# Mutating a minibinder against ADP-ribose pyrophosphatase

The target is ADP-ribose pyrophosphatase from Bacillota.

Target sequence: MTGYIKFLRDYVGHQPIQMVGAGVFVENERGELLLGLRIDNHCWGTAGGAVELGETVEEGAKREMFEETGLIAEELELLGVFSGEDTHYTYPNGDEVYVIDVKFVCRKFHGTLKPQESEVSELRFFPIAELPENISPMEIISVNKYLQMRKNFRS

Starting binder sequence: SEEETKKLAERIEKAIAKYKKNGGKPDEKLVELLQEVIEMGIKDEEFKKMLKNLIKRYEEAKKKGDKQAIKYIMQFAANVLSILLGDL

Predicted complex (target, then binder):
Amino acid sequence: MTGYIKFLRDYVGHQPIQMVGAGVFVENERGELLLGLRIDNHCWGTAGGAVELGETVEEGAKREMFEETGLIAEELELLGVFSGEDTHYTYPNGDEVYVIDVKFVCRKFHGTLKPQESEVSELRFFPIAELPENISPMEIISVNKYLQMRKNFRS
Amino acid sequence: SEEETKKLAERIEKAIAKYKKNGGKPDEKLVELLQEVIEMGIKDEEFKKMLKNLIKRYEEAKKKGDKQAIKYIMQFAANVLSILLGDL
């Protein structure tokens, strides 16, 4: 949970804001994708969250990956930047956002899986063939790009 | 054939557009198109398995009357068809 976004909400209420998010598609050596089951909506998603004041997007992505999964990224590759109406969302509490969502792929990491229990109830590496159907709507466009990238790299 | 592939791509494009226009209302045509793509031949074994698993989950969700699962499956099906459209 970001302190900056919480601070803004004290002043603007539910008004639409533009925020920068950073997240990571973590892929293990078997080519499986790490997803976490979100407590708030019971959908699977990647590790990520709001970039804090003074962070680079890379720093934010690595911090969120560690906080949510316990894993420490050694390298990140930029997958893409997703924005506009495709990343427009109104939370159940009425908060409205347009997210500039910066997504990375991480294939080199260390550490031990440890879900952030306040936000994620389960962490699991999925074979691509067995991806769950209930992927968060906010993640669909970036998952599309990840799957396209994945298809282009396999031979 | 090249003509059959072009017709399939047009049908996929129209089905995705209709799905989005109707606010994401479930549409069995999306699953039918996934089946047709599998029958036309997919070289990527991982994606082929993904499509077959998605169809299996759809049939199970229909049998149970699980409307929420059907909604997620349709969203994912539209996404995968969009990816595959680029190959056609």
């Amino acid at each position: 949970m970001t302190g900056y976004i919480k601070f803004l909400r004290d002043y603007v209420g539910h008004q639409p804001i533009q925020m920068v998010g950073a997240g990571v598609f973590v892929e293990n050596e078997r080519g499986e994708l790490l997803l976490g089951l979100r407590i708030d909506n019971h959908c699977w998603g990647t590790a990520g969250g709001a970039v804090e004041l003074g962070e680079t997007v890379e720093e934010g992505a690595k911090r969120e990956m560690f906080e949510e999964t316990g894993l420490i990224a050694e390298e990140l590759e930029l997958l893409g930047v997703f924005s506009g109406e495709d990343t427009h969302y109104t939370y159940p509490n009425g908060d409205e956002v347009y997210v500039i969502d910066v997504k990375f792929v991480c294939r080199k990491f260390h550490g031990t899986l440890k879900p952030q229990e306040s936000e994620v109830s389960e962490l699991r590496f999925f074979p691509i063939a067995e991806l769950p159907e209930n992927i968060s709507p906010m993640e669909i466009i970036s998952v599309n790009k990840y799957l396209q990238m994945r298809k282009n790299f396999r031979s | 054939s090249e003509e059959e592939t072009k017709k399939l791509a047009e049908r996929i494009e129209k089905a995705i557009a209709k799905y989005k226009k109707n606010g994401g209302k479930p549409d069995e045509k999306l699953v039918e198109l996934l089946q047709e793509v599998i029958e036309m031949g997919i070289k990527d074994e991982e994606f082929k398995k993904m499509l077959k698993n998605l169809i299996k989950r759809y049939e199970e969700a229909k049998k149970k009357g699980d409307k929420q699962a059907i909604k997620y499956i349709m969203q994912f099906a539209a996404n995968v068809l969009s990816i595959l459209l680029g190959d056609l």

Every structure and binding outcome here is computed rather than measured.

## Trial 1: methionine 50 to valine

Binder Met50, in helix 3, rests against target Ala129. What does valine do here?

Prediction: Binding is weaker, and the variant has no reliable pose. Short, branched valine may lack the reach, and it suits helices less well. The starting design remains the current lead.

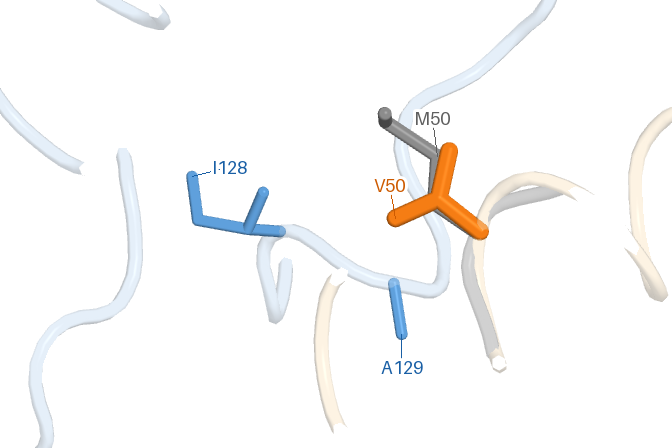
Methionine 50 to valine on the earlier pose, with the old side chain gray, the new one orange, and target Ile128 and Ala129 blue. Dashes in these pictures mark polar contacts in a single prediction; a bond that most other predictions lack is treated as absent in the text.

## Trial 2: isoleucine 38 to valine, tyrosine 72 to asparagine, phenylalanine 76 to arginine

In binder helix 4, Tyr72 touches target Cys43, Glu133 and Asn134, and Phe76 touches target Leu131. Binder Ile38 makes no steady contact. How do the three replacements fare?

Prediction: Affinity falls, and no clear pose emerges. Losing two aromatic rings may cost packing, though no mutation is tested alone.

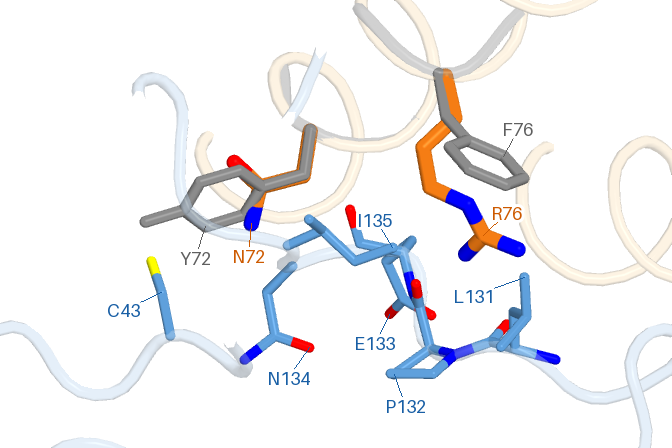
Phenylalanine 76 to arginine and tyrosine 72 to asparagine on the earlier pose, near target Cys43, Leu131 and Glu133.

## Trial 3: isoleucine 83 to phenylalanine

Binder Ile83, in helix 4, lies against Asn144, Leu147 and Gln148 on a target helix. What happens with a ring here?

Prediction: Binding is much stronger, and this becomes the current lead. Phe83 meets target Ile141, Asn144 and Lys145. Binder Met50 also gains target Ile128, and binder Phe76 gains target Ile140, so the larger side chain may seat the whole nonpolar face better.

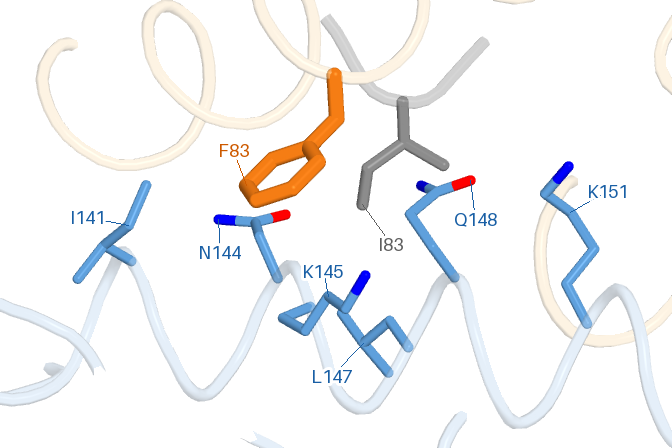
Isoleucine 83 to phenylalanine, with target Ile141, Asn144 and Lys145.

## Trial 4: methionine 50 to tyrosine, arginine 57 to asparagine, aspartate 87 to glutamine

Binder Met50 touches target Ile128 and Ala129. Binder Arg57 hydrogen-bonds to the target's Leu131 backbone and pairs with its Glu133, while binder Asp87 pairs with target Lys151. What follows from changing all three?

Prediction: Binding is greatly reduced, with no dependable pose. Removing two salt bridges is a plausible cause, and tyrosine may add crowding.

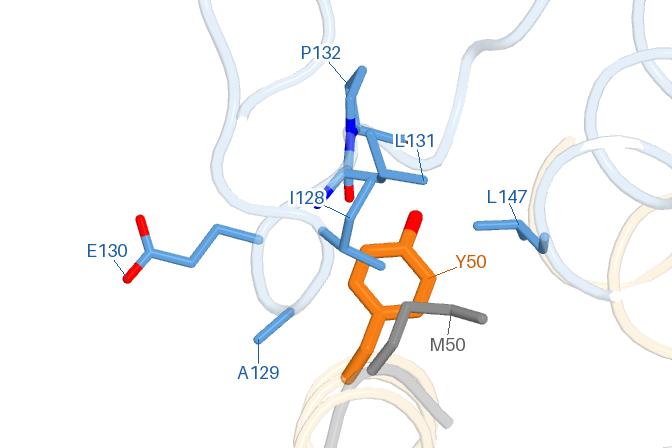
Methionine 50 to tyrosine on the earlier pose, near target Ile128 and Ala129.

## Trial 5: phenylalanine 76 to arginine

Binder Phe76 now sits among target Ile135, Ile140, Asn144 and Leu147. How does arginine alone compare?

Prediction: The mutation is strongly deleterious, and the binder cannot be placed reliably. In this lead, the charge may be pushed into a largely nonpolar patch.

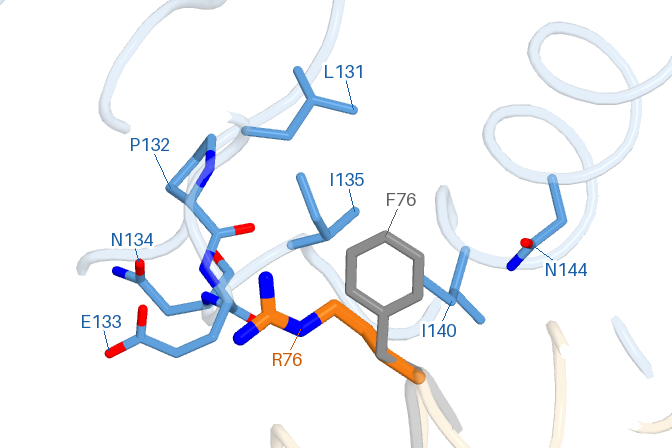
Phenylalanine 76 to arginine on the earlier pose, near target Ile135, Ile140 and Asn144.

## Trial 6: glutamine 68 to lysine, tyrosine 72 to asparagine, phenylalanine 76 to arginine

Binder Gln68 has no steady partner, while the two rings cover the target around its Glu133 and Ile140. What if lysine accompanies their replacement?

Prediction: Affinity falls sharply, leaving the pose uncertain. Arginine 76 was already costly in this lead and could account for the drop.

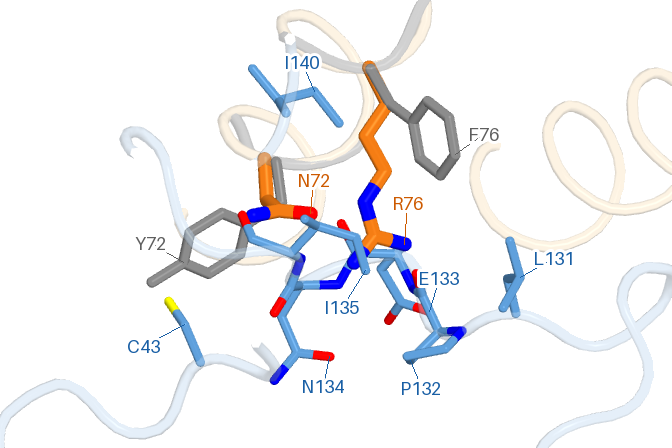
Phenylalanine 76 to arginine and tyrosine 72 to asparagine on the earlier pose, near target Cys43, Glu133 and Ile140.

## Trial 7: methionine 50 to leucine, tyrosine 72 to aspartate, phenylalanine 83 to isoleucine

Binder Met50 touches target Ile128 and Ala129; Tyr72, target Cys43, Glu133 and Asn134; and Phe83, target Ile141, Asn144 and Lys145. What is the net effect?

Prediction: Binding is essentially unchanged, and the current lead stays. Leu50 keeps target Ala129, Asp72 keeps target Glu133 and Asn134, and Ile83 meets target Asn144, Leu147, Gln148 and Lys151. Binder Phe76 trades target Ile140 and Leu147 for Leu131. Since reversing trial 3 should be costly, one or both of the other mutations may compensate.

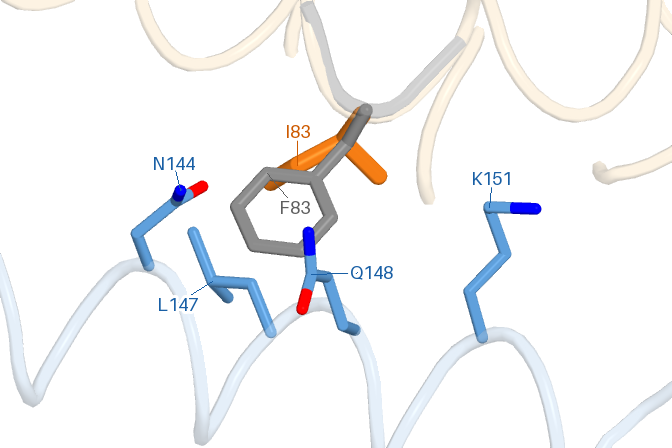
Phenylalanine 83 to isoleucine, with the old binder laid onto the new pose, near target Asn144, Leu147, Gln148 and Lys151.

## Trial 8: tyrosine 72 to histidine, isoleucine 73 to asparagine, asparagine 79 to histidine

Binder Tyr72 and Ile73 both lean on target Glu133, and binder Asn79 on target Ile140. How does helix 4 take these mutations?

Prediction: Binding is much weaker, without a settled pose. Poorer packing against the target loop or crowding at position 79 could be responsible.

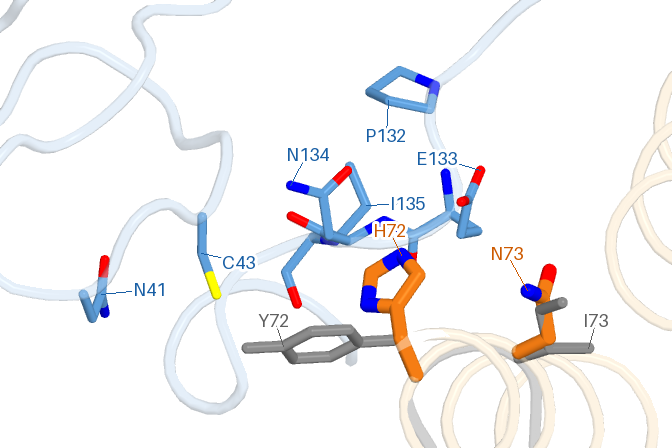
Tyrosine 72 to histidine and isoleucine 73 to asparagine on the earlier pose, near target Cys43, Glu133 and Asn134.

## Trial 9: asparagine 53 to serine, phenylalanine 76 to aspartate, phenylalanine 83 to leucine

Binder Asn53 hydrogen-bonds to the backbone of target Ala129, and both phenylalanines contact the target helix around Asn144. What do smaller side chains do?

Prediction: The set is strongly deleterious and yields no trustworthy pose. Aspartate probably suits the nonpolar patch poorly, and serine may be too short for the hydrogen bond.

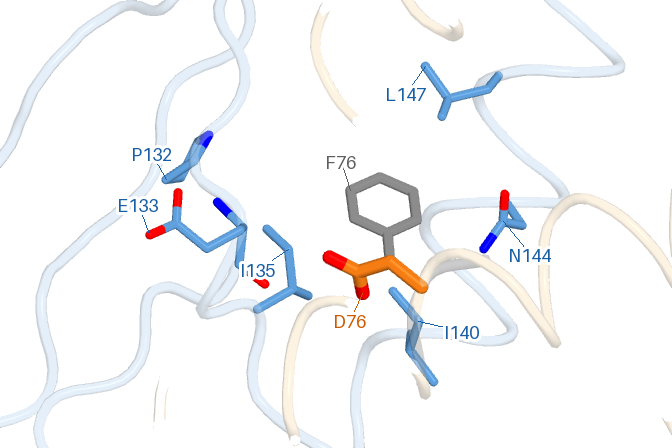
Phenylalanine 76 to aspartate on the earlier pose, near target Ile135, Ile140 and Leu147.

## Trial 10: tyrosine 72 to asparagine

Binder Tyr72 spans target Cys43, Glu133 and Asn134. What does asparagine do by itself?

Prediction: Affinity falls steeply, and the pose becomes unreliable. This lead seems to depend on the ring's packing, although trial 7 shows that a different combination can manage without it.

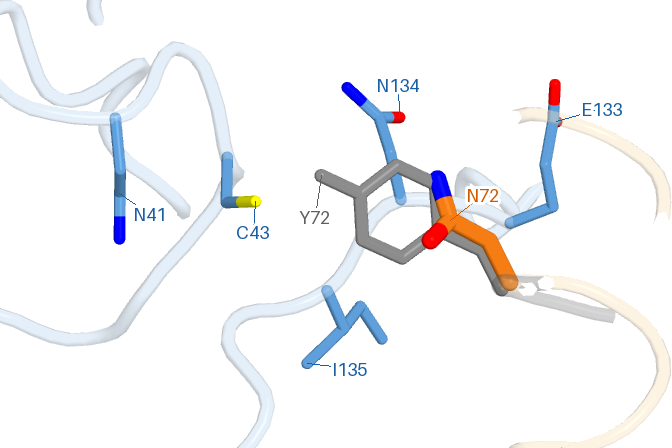
Tyrosine 72 to asparagine, with target Cys43, Glu133 and Asn134.

## Trial 11: glutamate 46 to aspartate, tyrosine 72 to glutamate, phenylalanine 83 to leucine

Binder Glu46 touches target Ile128 and forms a salt bridge with target Arg150. The two rings sit by target Glu133 and Ile141, respectively. How does this combination fare?

Prediction: Binding is greatly reduced, with no clear placement. The shorter aspartate may strain the salt bridge, and leucine may cover less surface, but their effects cannot be separated.

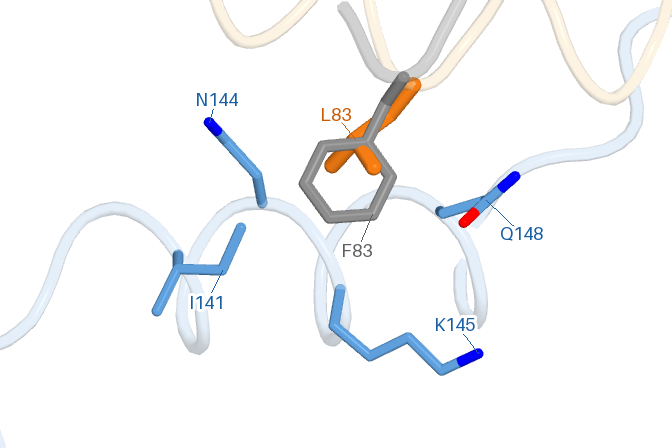
Phenylalanine 83 to leucine, with target Ile141, Asn144 and Lys145.

## Trial 12: tyrosine 19 to phenylalanine

Binder Tyr19, in helix 1, makes no lasting target contact. What does removing its hydroxyl do?

Prediction: Binding is much weaker. Phe19 also stays off the target, yet binder Phe47 loses target Leu147 and binder Gln75 loses target Ile140. The helices may shift, but local contacts do not explain the result.

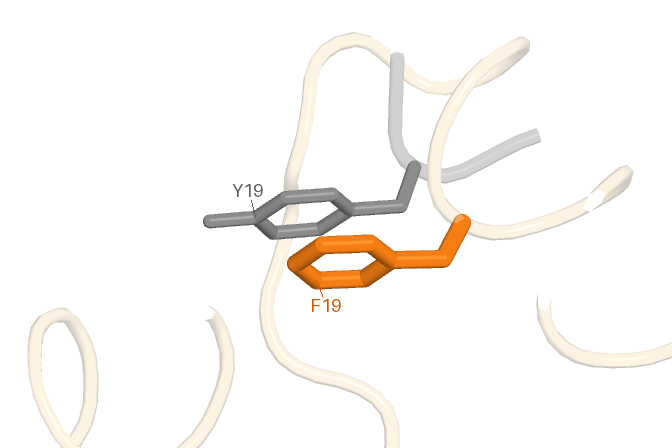
Tyrosine 19 to phenylalanine, with no target residue close enough to draw.

## Trial 13: asparagine 79 to arginine

Binder Asn79 rests on target Ile140. How does a long, positive side chain compare?

Prediction: Affinity falls markedly, and no firm pose is found. Arginine may be too bulky here, which would also fit the result with histidine in trial 8.

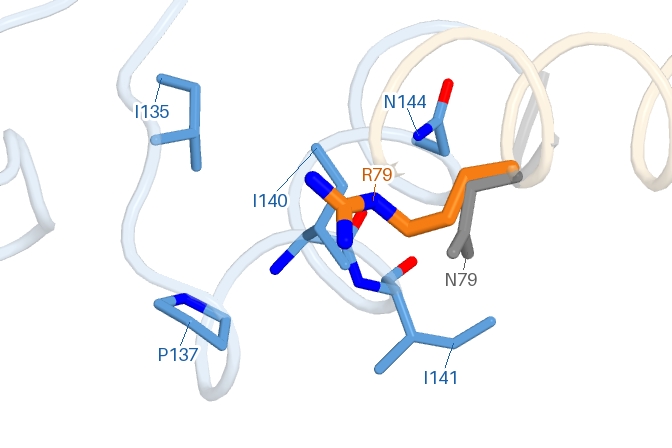
Asparagine 79 to arginine on the earlier pose, near target Ile140, Ile141 and Asn144.

## Trial 14: valine 80 to lysine

Binder Val80, in helix 4, only grazes target Asn144. What happens with lysine's longer reach?

Prediction: The mutation is strongly deleterious, leaving the pose unresolved. Lysine may bury an unpaired charge or disturb the binder's own packing.

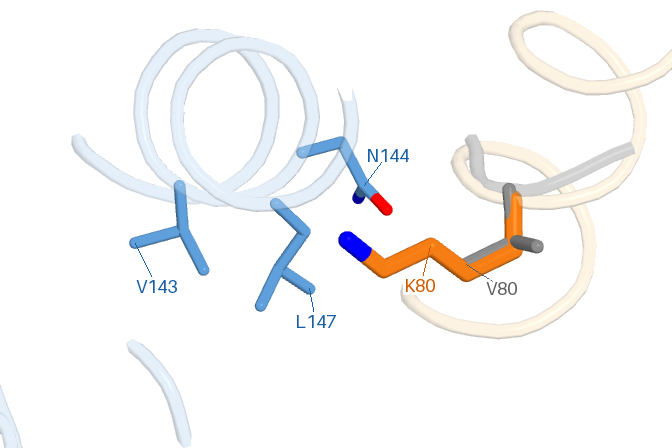
Valine 80 to lysine on the earlier pose, near target Val143, Asn144 and Leu147.

## Trial 15: leucine 51 to alanine, phenylalanine 76 to arginine, phenylalanine 83 to isoleucine

Binder Leu51, in helix 3, has no steady target contact. Binder Phe76 touches target Ile135, Ile140, Asn144 and Leu147, and binder Phe83 touches target Ile141, Asn144 and Lys145. What do these mutations do together?

Prediction: Binding is improved, and all three enter the current lead. Arg76 hydrogen-bonds to the backbone of target Pro132, and Ile83 lies against target Leu147, Gln148 and Lys151. Binder Phe47 gains target Ile128, Met50 gains target Leu147, and Lys49 forms a salt bridge with target Glu130. Binder Tyr72 and Asn79 lose target Cys43 and Ile140, respectively.

The smaller residues at 51 and 83 may let the binder settle so that arginine finds a backbone carbonyl, though no single mutation can take the credit.

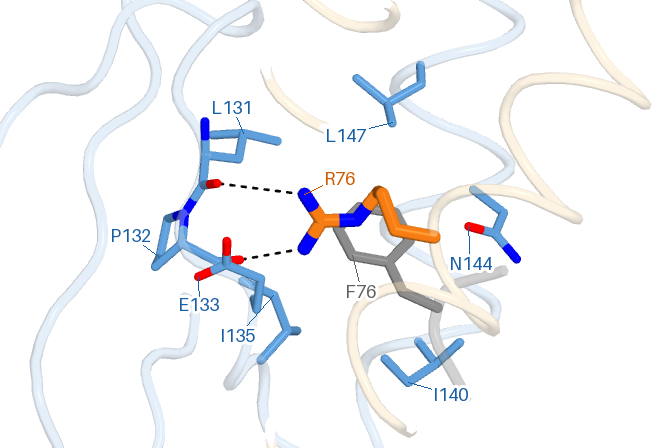
Phenylalanine 76 to arginine, with target Leu131, Pro132 and Glu133.

## Trial 16: glutamate 4 to aspartate, tyrosine 19 to phenylalanine, tyrosine 72 to asparagine

Binder Glu4 and Tyr19 lack steady target contacts, while Tyr72 now touches only target Glu133 and Asn134. How does this lead respond?

Prediction: Affinity rises, and the variant becomes the current lead. Asn72 keeps target Glu133, which binder Leu54 and Arg76 now also touch, and binder Arg57 adds packing on target Glu130. Two of these mutations were deleterious alone in the earlier lead. With Arg76 holding the target loop, the ring at 72 may be dispensable; the contacts leave the role of helix 1 unexplained.

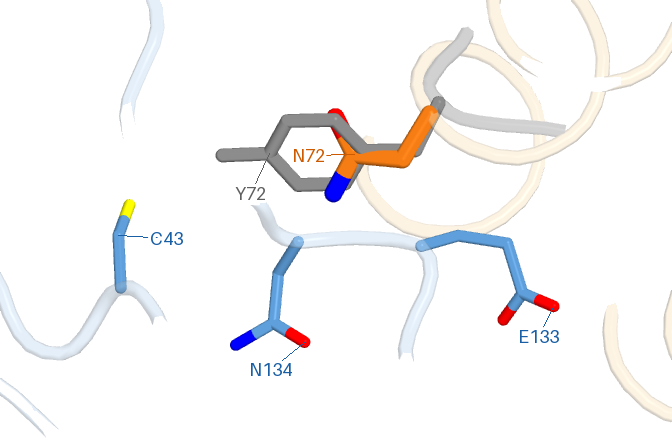
Tyrosine 72 to asparagine, with target Cys43, Glu133 and Asn134.

## Trial 17: aspartate 44 to glutamine, glutamine 75 to tyrosine, isoleucine 83 to tyrosine

Asp44, in a binder loop, touches target Lys151. Binder Gln75 touches target Ile140, and binder Ile83 touches target Leu147, Gln148 and Lys151. What comes of removing a charge and adding two rings?

Prediction: Binding is far weaker, with no convincing pose, so the current lead stays. The tyrosines may crowd the target helix, and glutamine may give up attraction to its Lys151.

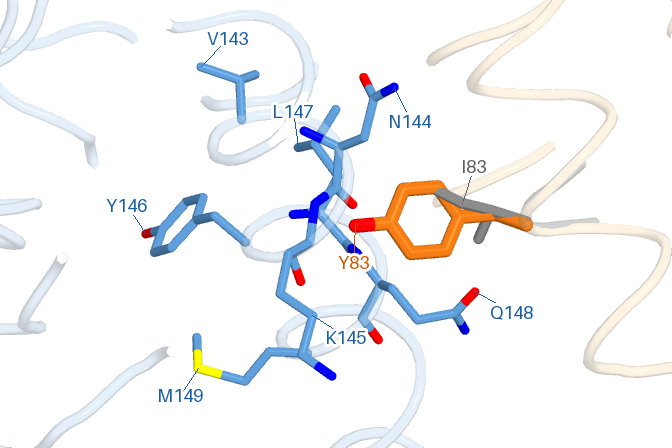
Isoleucine 83 to tyrosine on the earlier pose, near target Asn144, Leu147 and Gln148.

## What this target wants from a binder

The best design comes from trial 16, with predicted binding much stronger than at the start. It differs from the starting binder by Asp4, Phe19, Ala51, Asn72 and Arg76.

Final sequence: SEEDTKKLAERIEKAIAKFKKNGGKPDEKLVELLQEVIEMGIKDEEFKKMAKNLIKRYEEAKKKGDKQAIKNIMQRAANVLSILLGDL

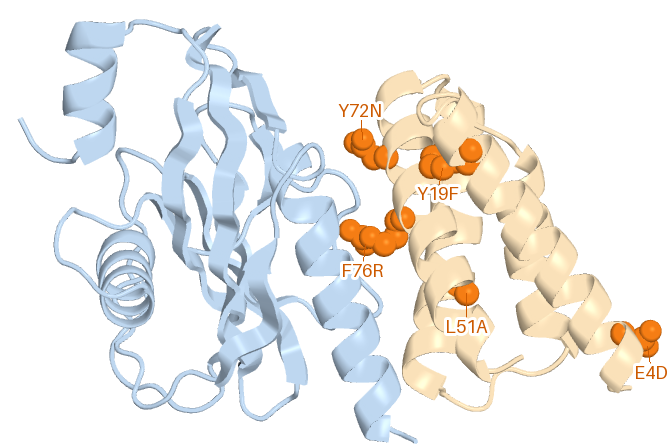
The final complex, with the target pale blue, the binder pale orange, and side chains that differ from the start as orange spheres.

Along the target loop from Ile128 to Glu133, the predictions favor hydrogen-bond donors and positive charges. Binder Asn53, Arg57 and Arg76 bond to its backbone, while binder Lys49 and Arg57 pair with target Glu130 and Glu133.

Around target Ile128 and Leu147, they favor nonpolar side chains, supplied by binder Phe47, Met50 and Ile83. Acidic binder Glu46 and Asp87 meet target Arg150 and Lys151, and the amides of binder Gln75 and Asn79 meet target Ile140 and Asn144.

The predictions disfavor valine at binder position 50, arginine at 79 and lysine at 80, as well as combinations that remove salt bridges. Positions 72, 76 and 83 are best chosen together: three aromatic rings form one favored set, while asparagine, arginine and isoleucine are favored only alongside changes away from the interface, including Ala51. Avoid carrying a single mutation between these arrangements without testing it again.